Researcher: The target is a TIGR04076 family protein from Clostridia: MGRKVKLTITESNCRSGFHKKGDEFIIDEDKTICPPMCVELWHYAYPYVWALINGAESDSSTGIKTRSNAVICPDEGRVRLLIEVIDE

The starting antibody Fv is: VH: QVQLQESGPGLVKPSETLSLTCTVSGYSINKRDFLGWIRQPPGKGLEWIGSIINGHFTFYNPSLKTRVTISVDTSKNQFSLKLSSVTAADTAVYYCARIKFGISSELLLLYSDIGIWGQGTMVTVSS VL: QSALTQPPSASGSPGQSVTISCTGTSSDVRFLGPVSWYQQHPGKAPKLMIYEVSKRPSGVPDRFSGSKSGNTASLTVSGLQAEDEADYYCSSTAYPFIQVFGGGTKLTVL

Predicted complex (target, then binder):
């Protein structure tokens, strides 16, 4: 029905220990609920989550278009996040 | 072949509402389409009016925001522009458009560009 | 308001190269997306020539190229031909989806 996006923590050196590598969160277009994430990481991720839900594609320098994008947290990149469209 | 065609009155009186329709052919408008309107006064540059995505999220040029409404009618495969309280300054060629929406992954920046334009329709605002 | 500045005109002779600049105002550059370029012949709708700074849509000749340095994007037309005489507009997207056009550059082929 609605589009879903999966957020996966791919690396974490989080100072507070809040996020661990392998943590996953699902964002469902139909539920409009923020995931239980660090506020700063979510703030950095949200524009790309919204874009991917609404049909954007991610263009790389190689010209390959994907429905995913990587984001890093503003705390010196200590947490890395992959955002992927998972169609339902 | 995707095509966009504007239609509507070519003459509108001052203070009235300019109303245009864009008919889409070659595909059916879907929830993910990013659709928009651009105008160009005679002899002048391009001015983006506004866009709509997901049939719901509207984005309007701040200088026009209080006077603009864009909507989609998927049953007629059309989308529309209403511009209220027009003056002579609103005389222009009006284009409807299908907008491509993307992310530049290296720059982590959102972008949109206009890949498909309608033919344009002249609207004159005159007594 | 337009955050993109273009020269009002540019010119070159057949076979030469011409570069048209598009400069972002400094205060909001971080919120603008990559620059796109449109070509418009008189009486016609604009045509997308370059997107994401330097990429060409299918059907656009490779003598049209784009680049960026600092806050300035550039469209270069090499091997200038008579049909390249047109108006050229740069464009970008301000977050979240405010479309911004430059003022346009009239390219004359001498």

Modeller: Every structure and outcome here comes from comparing computed models of the interface, not from measurement.

Researcher: Numbering each chain sequentially, take LC Y95R in CDR-L3, where Tyr95 has no assignable contacts because the starting Fv cannot be placed reliably. Is binding increased, decreased or unchanged?

Modeller: Decreased, by prediction. The mutant cannot be placed either, so contacts offer no explanation. The starting Fv remains the template.

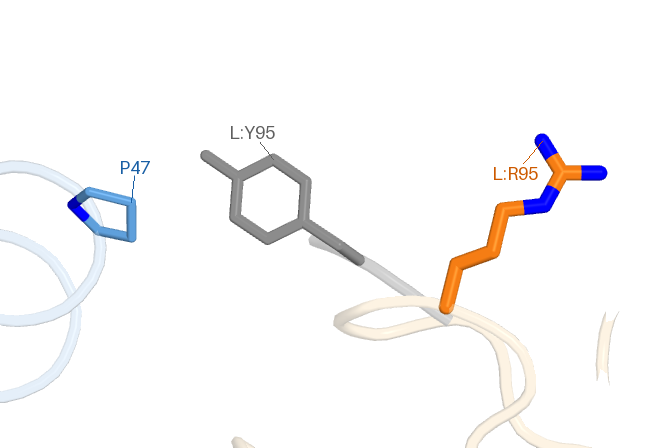
LC Y95R and target Pro47, with the old side chain gray, the new one orange and the target's residues blue. Each close-up shows one of several predicted models, with close polar atoms joined by dashes; some don't hold up in repeat predictions, and the text doesn't count them.

Researcher: HC L108Q changes a CDR-H3 leucine, also without assignable contacts. Does the binder attach better?

Modeller: Yes, it is predicted to, and this becomes the template. HC Gln108 hydrogen-bonds to target Asn69, and its backbone to target Tyr48. The amide probably helps position the loop through a bond that leucine's side chain cannot make.

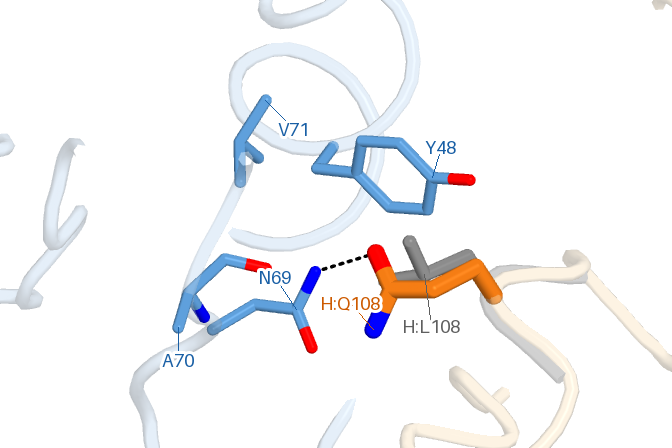
HC L108Q with target Tyr48, Asn69, Ala70 and Val71.

Researcher: HC Ser104 grazes target Asp59, while HC Ser105 bonds to that residue's backbone through its own backbone and hydroxyl. Is HC S104H/S105P an upgrade?

Modeller: Yes, a large predicted upgrade, and both are kept. HC His104 still only grazes, but HC Pro105 lies against target Ser58, Asp59 and Ser60, and HC Glu106 now meets target Ser60 and hydrogen-bonds to Ser61. Proline may stiffen a favorable turn, though neither mutation is tested alone.

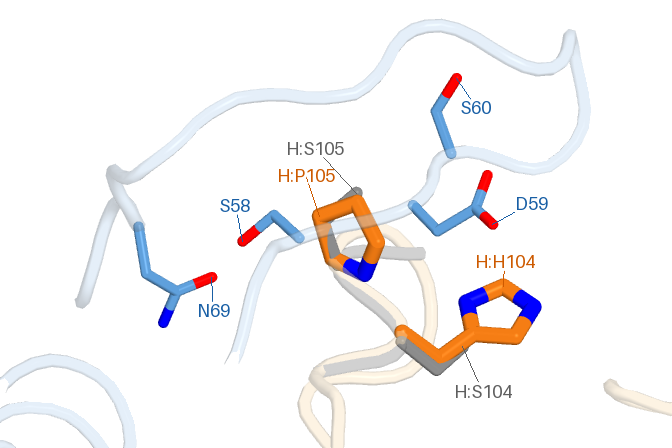
HC S104H/S105P with target Ser58, Asp59 and Ser60.

Researcher: HC His56 in CDR-H2 has no lasting contact, and HC Gly102 skims target Ala56 and Glu57. Would HC H56R/G102M tighten or loosen the grip?

Modeller: Tighten it, in the prediction, so both join the template. HC Arg56 stays unengaged, while HC Met102 rests on target Glu57 and Asp59. HC Phe101 gains a backbone bond with target Glu57, suggesting a better seated loop, although the credit cannot be divided.

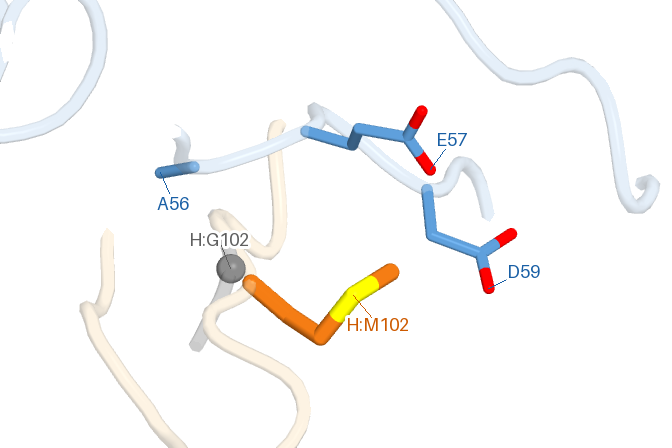
HC G102M with target Ala56, Glu57 and Asp59.

Researcher: HC Ile53 contacts target Asn54, HC Leu110 contacts target Tyr48 and Ala51, and LC Gly33 touches nothing consistently. Classify the effect of HC I53V/L110I with LC G33A.

Modeller: Predicted binding is increased, and all three carry forward. HC Val53 meets target Trp50 instead, HC Ile110 adds target Pro47, and LC Ala33 remains unengaged. The beta-branched side chains may together fit the nonpolar face of this helix better.

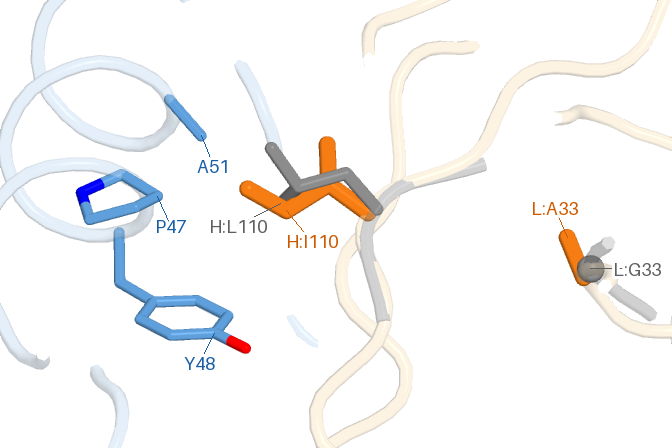
HC L110I and LC G33A with target Pro47, Tyr48 and Ala51.

Researcher: HC Phe59 in CDR-H2 leans on target Trp50, and HC His104 brushes target Asp59 and Ser61. Does the binder attach better after HC F59L/H104D?

Modeller: No, it is expected to attach less well, so the template stands. HC Leu59 loses the tryptophan, and HC Asp104 puts a negative charge near target Asp59. Lost aromatic packing or repulsion could each contribute.

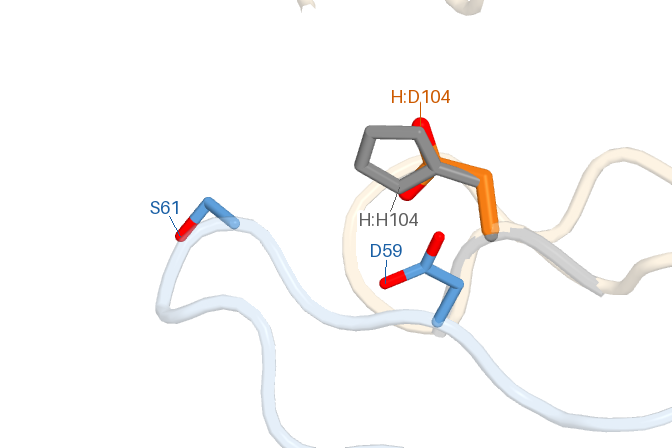
HC H104D with target Asp59 and Ser61.

Researcher: HC Ile99 has no stable contact. HC Phe101 covers target Trp50, Ala51, Asn54 and Ala56, besides its backbone bond. Is HC I99E/F101L an upgrade?

Modeller: No, more of a predicted sidegrade, and it is not adopted. HC Glu99 stays unengaged, and HC Leu101 keeps the alanines and backbone bond. A new salt bridge from HC Lys100 to target Glu57 may offset the lost packing.

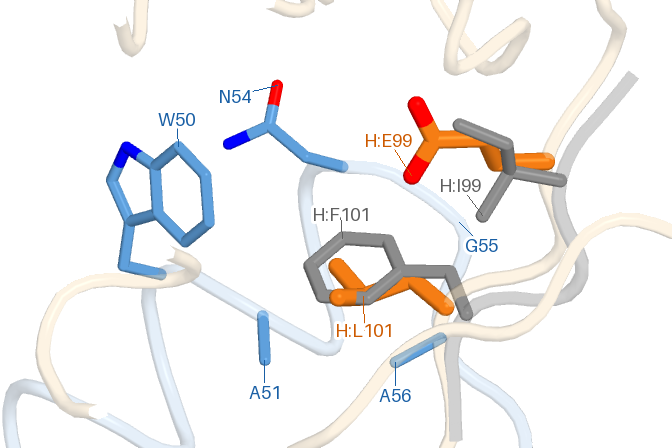
HC I99E/F101L with target Trp50, Ala51, Asn54 and Ala56.

Researcher: HC Gln108 lies against target Tyr48 and bonds to it, Asn69 and the Ala70 backbone. HC Ile110 touches target Pro47, Tyr48 and Ala51. Would HC Q108L/I110L tighten or loosen the grip?

Modeller: Loosen it greatly, as modelled, so the template stays. HC Leu108 retains only its backbone bond to target Tyr48, HC Leu110 loses target Pro47, and HC Ile103 loses backbone pairing with target Asp59. The amide's loss probably matters, given its earlier benefit alone.

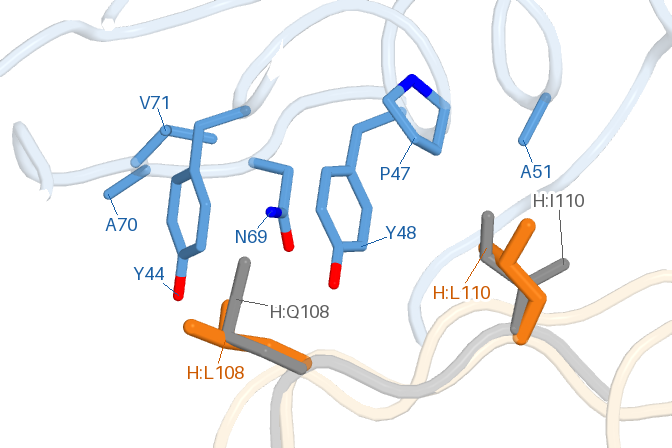
HC Q108L/I110L with target Pro47, Tyr48, Asn69 and Ala70.

Researcher: HC Arg32 in CDR-H1 salt-bridges target Glu29, bonds to the Ile53 backbone and touches Arg3 and Gly55. HC Ile103 nestles among target Tyr48, Ala51, Leu52, Ala56, Ser58 and Asn69, pairing backbones with Glu57 and Asp59. How would you classify HC R32Y/I103L?

Modeller: Predicted binding is sharply decreased, and the mutant is dropped. It has no reliable placement, so lost charge pairing and a poorer pocket fit are only guesses.

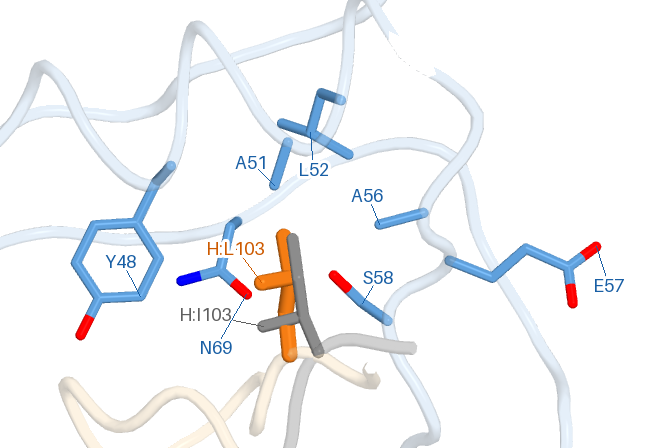
HC I103L with target Tyr48, Ala51, Leu52 and Asn69.

Researcher: HC F57L/I103L changes that same isoleucine and a CDR-H2 ring lying on target Trp50 and Asn54. Does the binder attach better?

Modeller: No, far less well by prediction, leaving the template unchanged. Again no dependable arrangement emerges. The shared HC I103L comes under suspicion, but its partners could also be harmful.

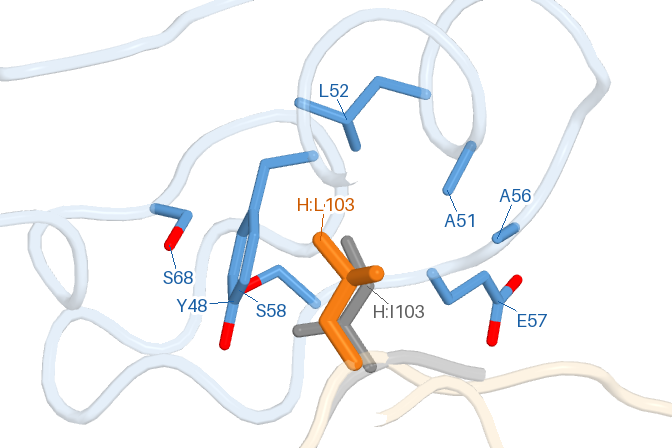
HC I103L with target Leu52, Ala56, Glu57 and Ser58.

Researcher: HC Phe34 and LC Pro34 lack steady contacts, while HC Phe101 sits against the target helix and Ala56. Is HC F34R/F101L with LC P34V an upgrade?

Modeller: No, a large computed downgrade, and it is discarded. Neither position 34 engages, HC Leu101 loses target Trp50 and Asn54, and HC Ile103 unpairs from target Asp59. Since HC F101L was tolerated earlier, the other mutations may disturb the support beneath CDR-H3.

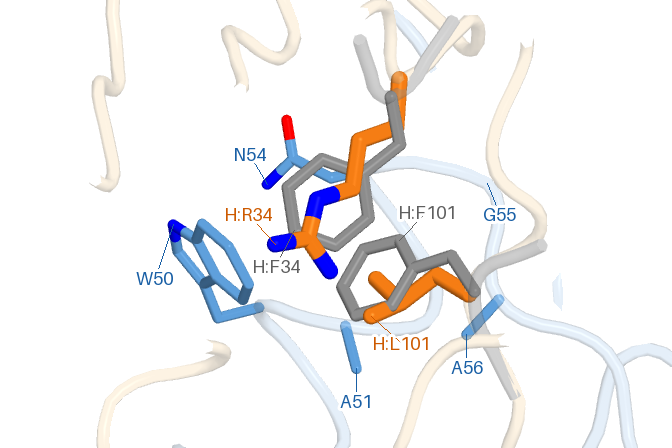
HC F34R/F101L with target Trp50, Ala51 and Asn54.

Researcher: HC R32H/F101V replaces the arginine bridging to target Glu29 and the ring covering target Trp50, Ala51, Asn54 and Ala56. Would the grip tighten or loosen?

Modeller: Loosen, the prediction says, so neither is kept. HC His32 hydrogen-bonds to target Glu29 and Ile53 without the salt bridge, and the HC Val101 side chain reaches only target Ala56. Weaker charge pairing and reduced coverage are both plausible causes.

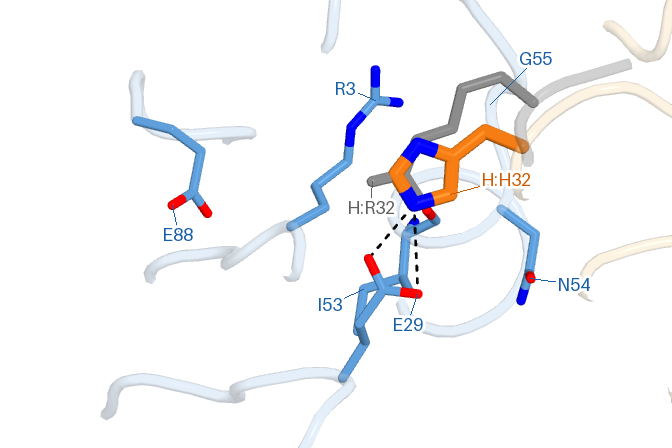
HC R32H with target Arg3, Glu29, Ile53 and Asn54.

Researcher: LC Phe97 touches target Trp50, while HC Phe101 and Ile103 span the target's helix and strand. Classify HC F101E/I103L with LC F97W.

Modeller: Computed binding is greatly decreased, and the template holds. LC Trp97 preserves its contact, but HC Glu101 leaves the helix, and HC Leu103 loses target Tyr48, Ala51, Ser58 and the Asp59 bond. That suggests the damage lies in CDR-H3, where a carboxylate would suit the nonpolar surface poorly.

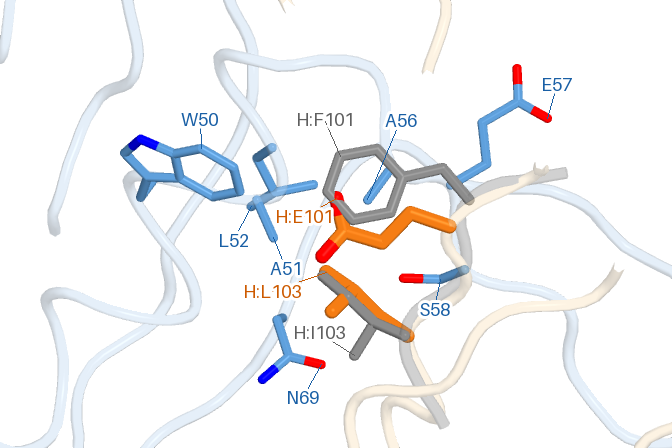
HC F101E/I103L with target Trp50, Ala51, Leu52 and Ala56.

Researcher: HC Phe57 and Phe101 both contact target Trp50 and Asn54, and HC Lys100 has no regular partner. Does the binder attach better after HC F57Y/K100R/F101L?

Modeller: No, about as before in the prediction, so the template is retained. HC Tyr57 keeps target Trp50, HC Leu101 keeps target Ala51, Asn54 and Ala56, and HC Arg100 stays free. New hydrogen bonds from LC Tyr51 to target Asp59 and Lys65 may balance the reduced packing.

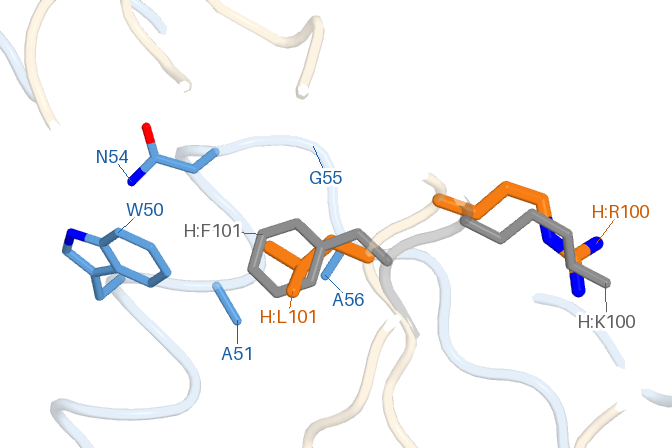
HC K100R/F101L with target Trp50, Ala51, Asn54 and Ala56.

Researcher: Is HC F57Y alone, at the ring touching target Trp50 and Asn54, an upgrade?

Modeller: No, a sidegrade as modelled, and it is not carried forward. HC Tyr57 maintains both contacts, so the ring seems to do the work, with little effect from the hydroxyl.

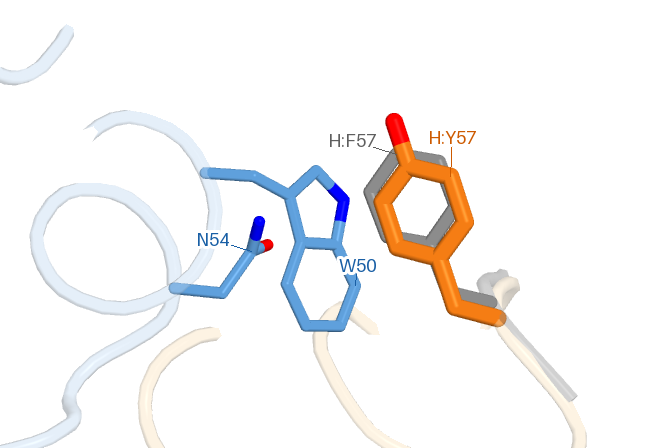
HC F57Y with target Trp50 and Asn54.

Researcher: HC Arg32 bonds to target Glu29 and Ile53, and HC Phe101 rests on the helix. Would HC R32T/F101G tighten or loosen the grip?

Modeller: It is predicted to loosen, and the template stays. HC Thr32 touches target Asn54 and Gly55 but makes neither bond, and HC Gly101 keeps only backbone pairing with target Glu57. That pairing apparently cannot make up for the missing side-chain contacts.

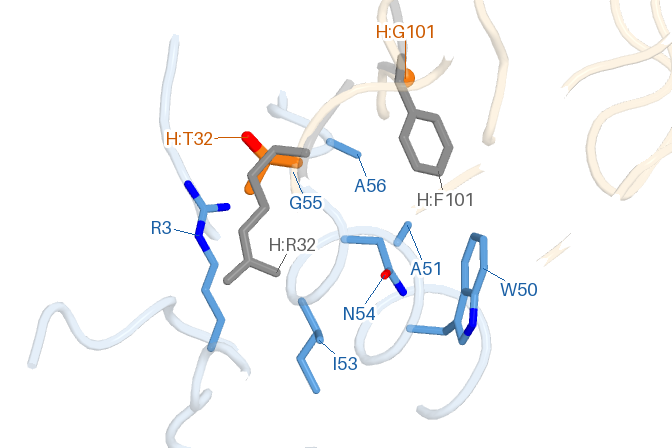
HC R32T/F101G with target Trp50, Ile53, Asn54 and Gly55.

Researcher: HC R32I/I103L changes that partner of target Glu29 and the isoleucine between helix and strand. Is binding increased, decreased or unchanged?

Modeller: Strongly decreased, by prediction, so neither is adopted. HC Ile32 hardly reaches the target, and HC Leu103 loses target Ala51, Asn69 and the Asp59 bond. Every mutant carrying HC I103L has fared far worse, suggesting that isoleucine's branching matters, though none isolates it.

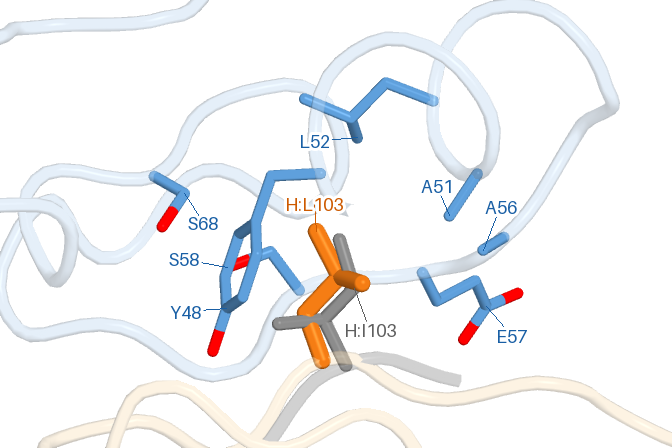
HC I103L with target Tyr48, Ala51, Leu52 and Ser58.

Researcher: HC Glu106 contacts target Ser60 and bonds to the side chain and backbone of Ser61. HC Leu109 just brushes target Tyr48. Is HC E106Y/L109D an upgrade?

Modeller: No, a steep predicted downgrade, and the template is unchanged. HC Tyr106 finds no lasting contact, HC Asp109 remains marginal, and HC Ile103 unpairs from target Asp59. The glutamate may pin the loop's tip, though the new aspartate could also unsettle it.

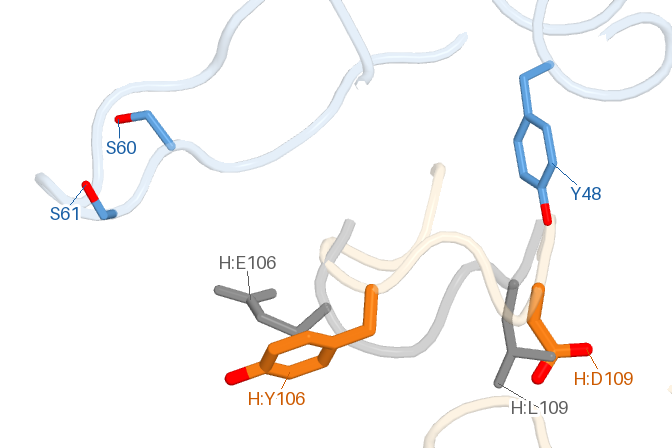
HC E106Y/L109D with target Tyr48, Ser60 and Ser61.

Researcher: Which design is best overall?

Modeller: The template carrying HC I53V/H56R/G102M/S104H/S105P/L108Q/L110I and LC G33A. Its interface is confidently modelled, and it is predicted to bind far better than the start.

Its sequence is: VH: QVQLQESGPGLVKPSETLSLTCTVSGYSINKRDFLGWIRQPPGKGLEWIGSIVNGRFTFYNPSLKTRVTISVDTSKNQFSLKLSSVTAADTAVYYCARIKFMIHPELQLIYSDIGIWGQGTMVTVSS VL: QSALTQPPSASGSPGQSVTISCTGTSSDVRFLAPVSWYQQHPGKAPKLMIYEVSKRPSGVPDRFSGSKSGNTASLTVSGLQAEDEADYYCSSTAYPFIQVFGGGTKLTVL

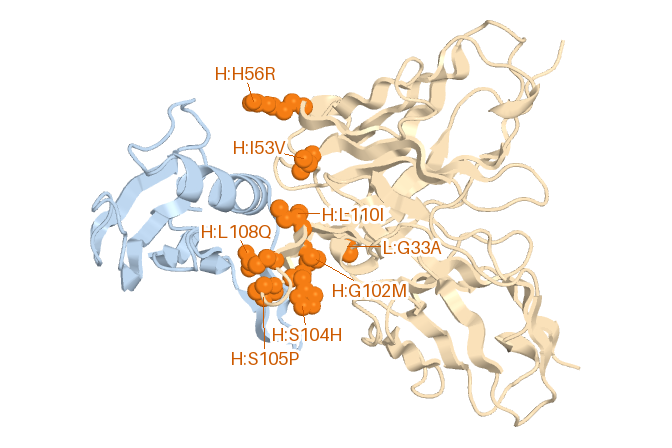
The whole final complex, with the target pale blue, the binder pale orange and side chains that differ from the start as orange spheres.

Researcher: What does this target want from a binder?

Modeller: The predictions favor a CDR-H3 that pairs its backbone with target Glu57 and Asp59 and sets HC Ile103 between that strand and the helix. They favor an amide at HC 108, the only gain isolated to a single mutation. Evidence from combinations supports methionine at HC 102, proline at HC 105, glutamate at HC 106 facing the target's serines, and isoleucine at HC 110.

Around target Trp50, they favor nonpolar cover from HC Val53, Phe57, Phe59 and Phe101 and LC Phe97. Tyrosine serves at HC 57, and leucine sometimes serves at HC 101. At the edges, positive charges meet target acids: HC Lys31 and Arg32 pair with target Glu29, and LC Lys55 with target Asp59.

The predictions disfavor combinations that put leucine at HC 103, replace HC Arg32, remove the HC Phe59 ring, make HC 101 small or acidic, or give up the side-chain hydrogen bonds at HC 106 or 108.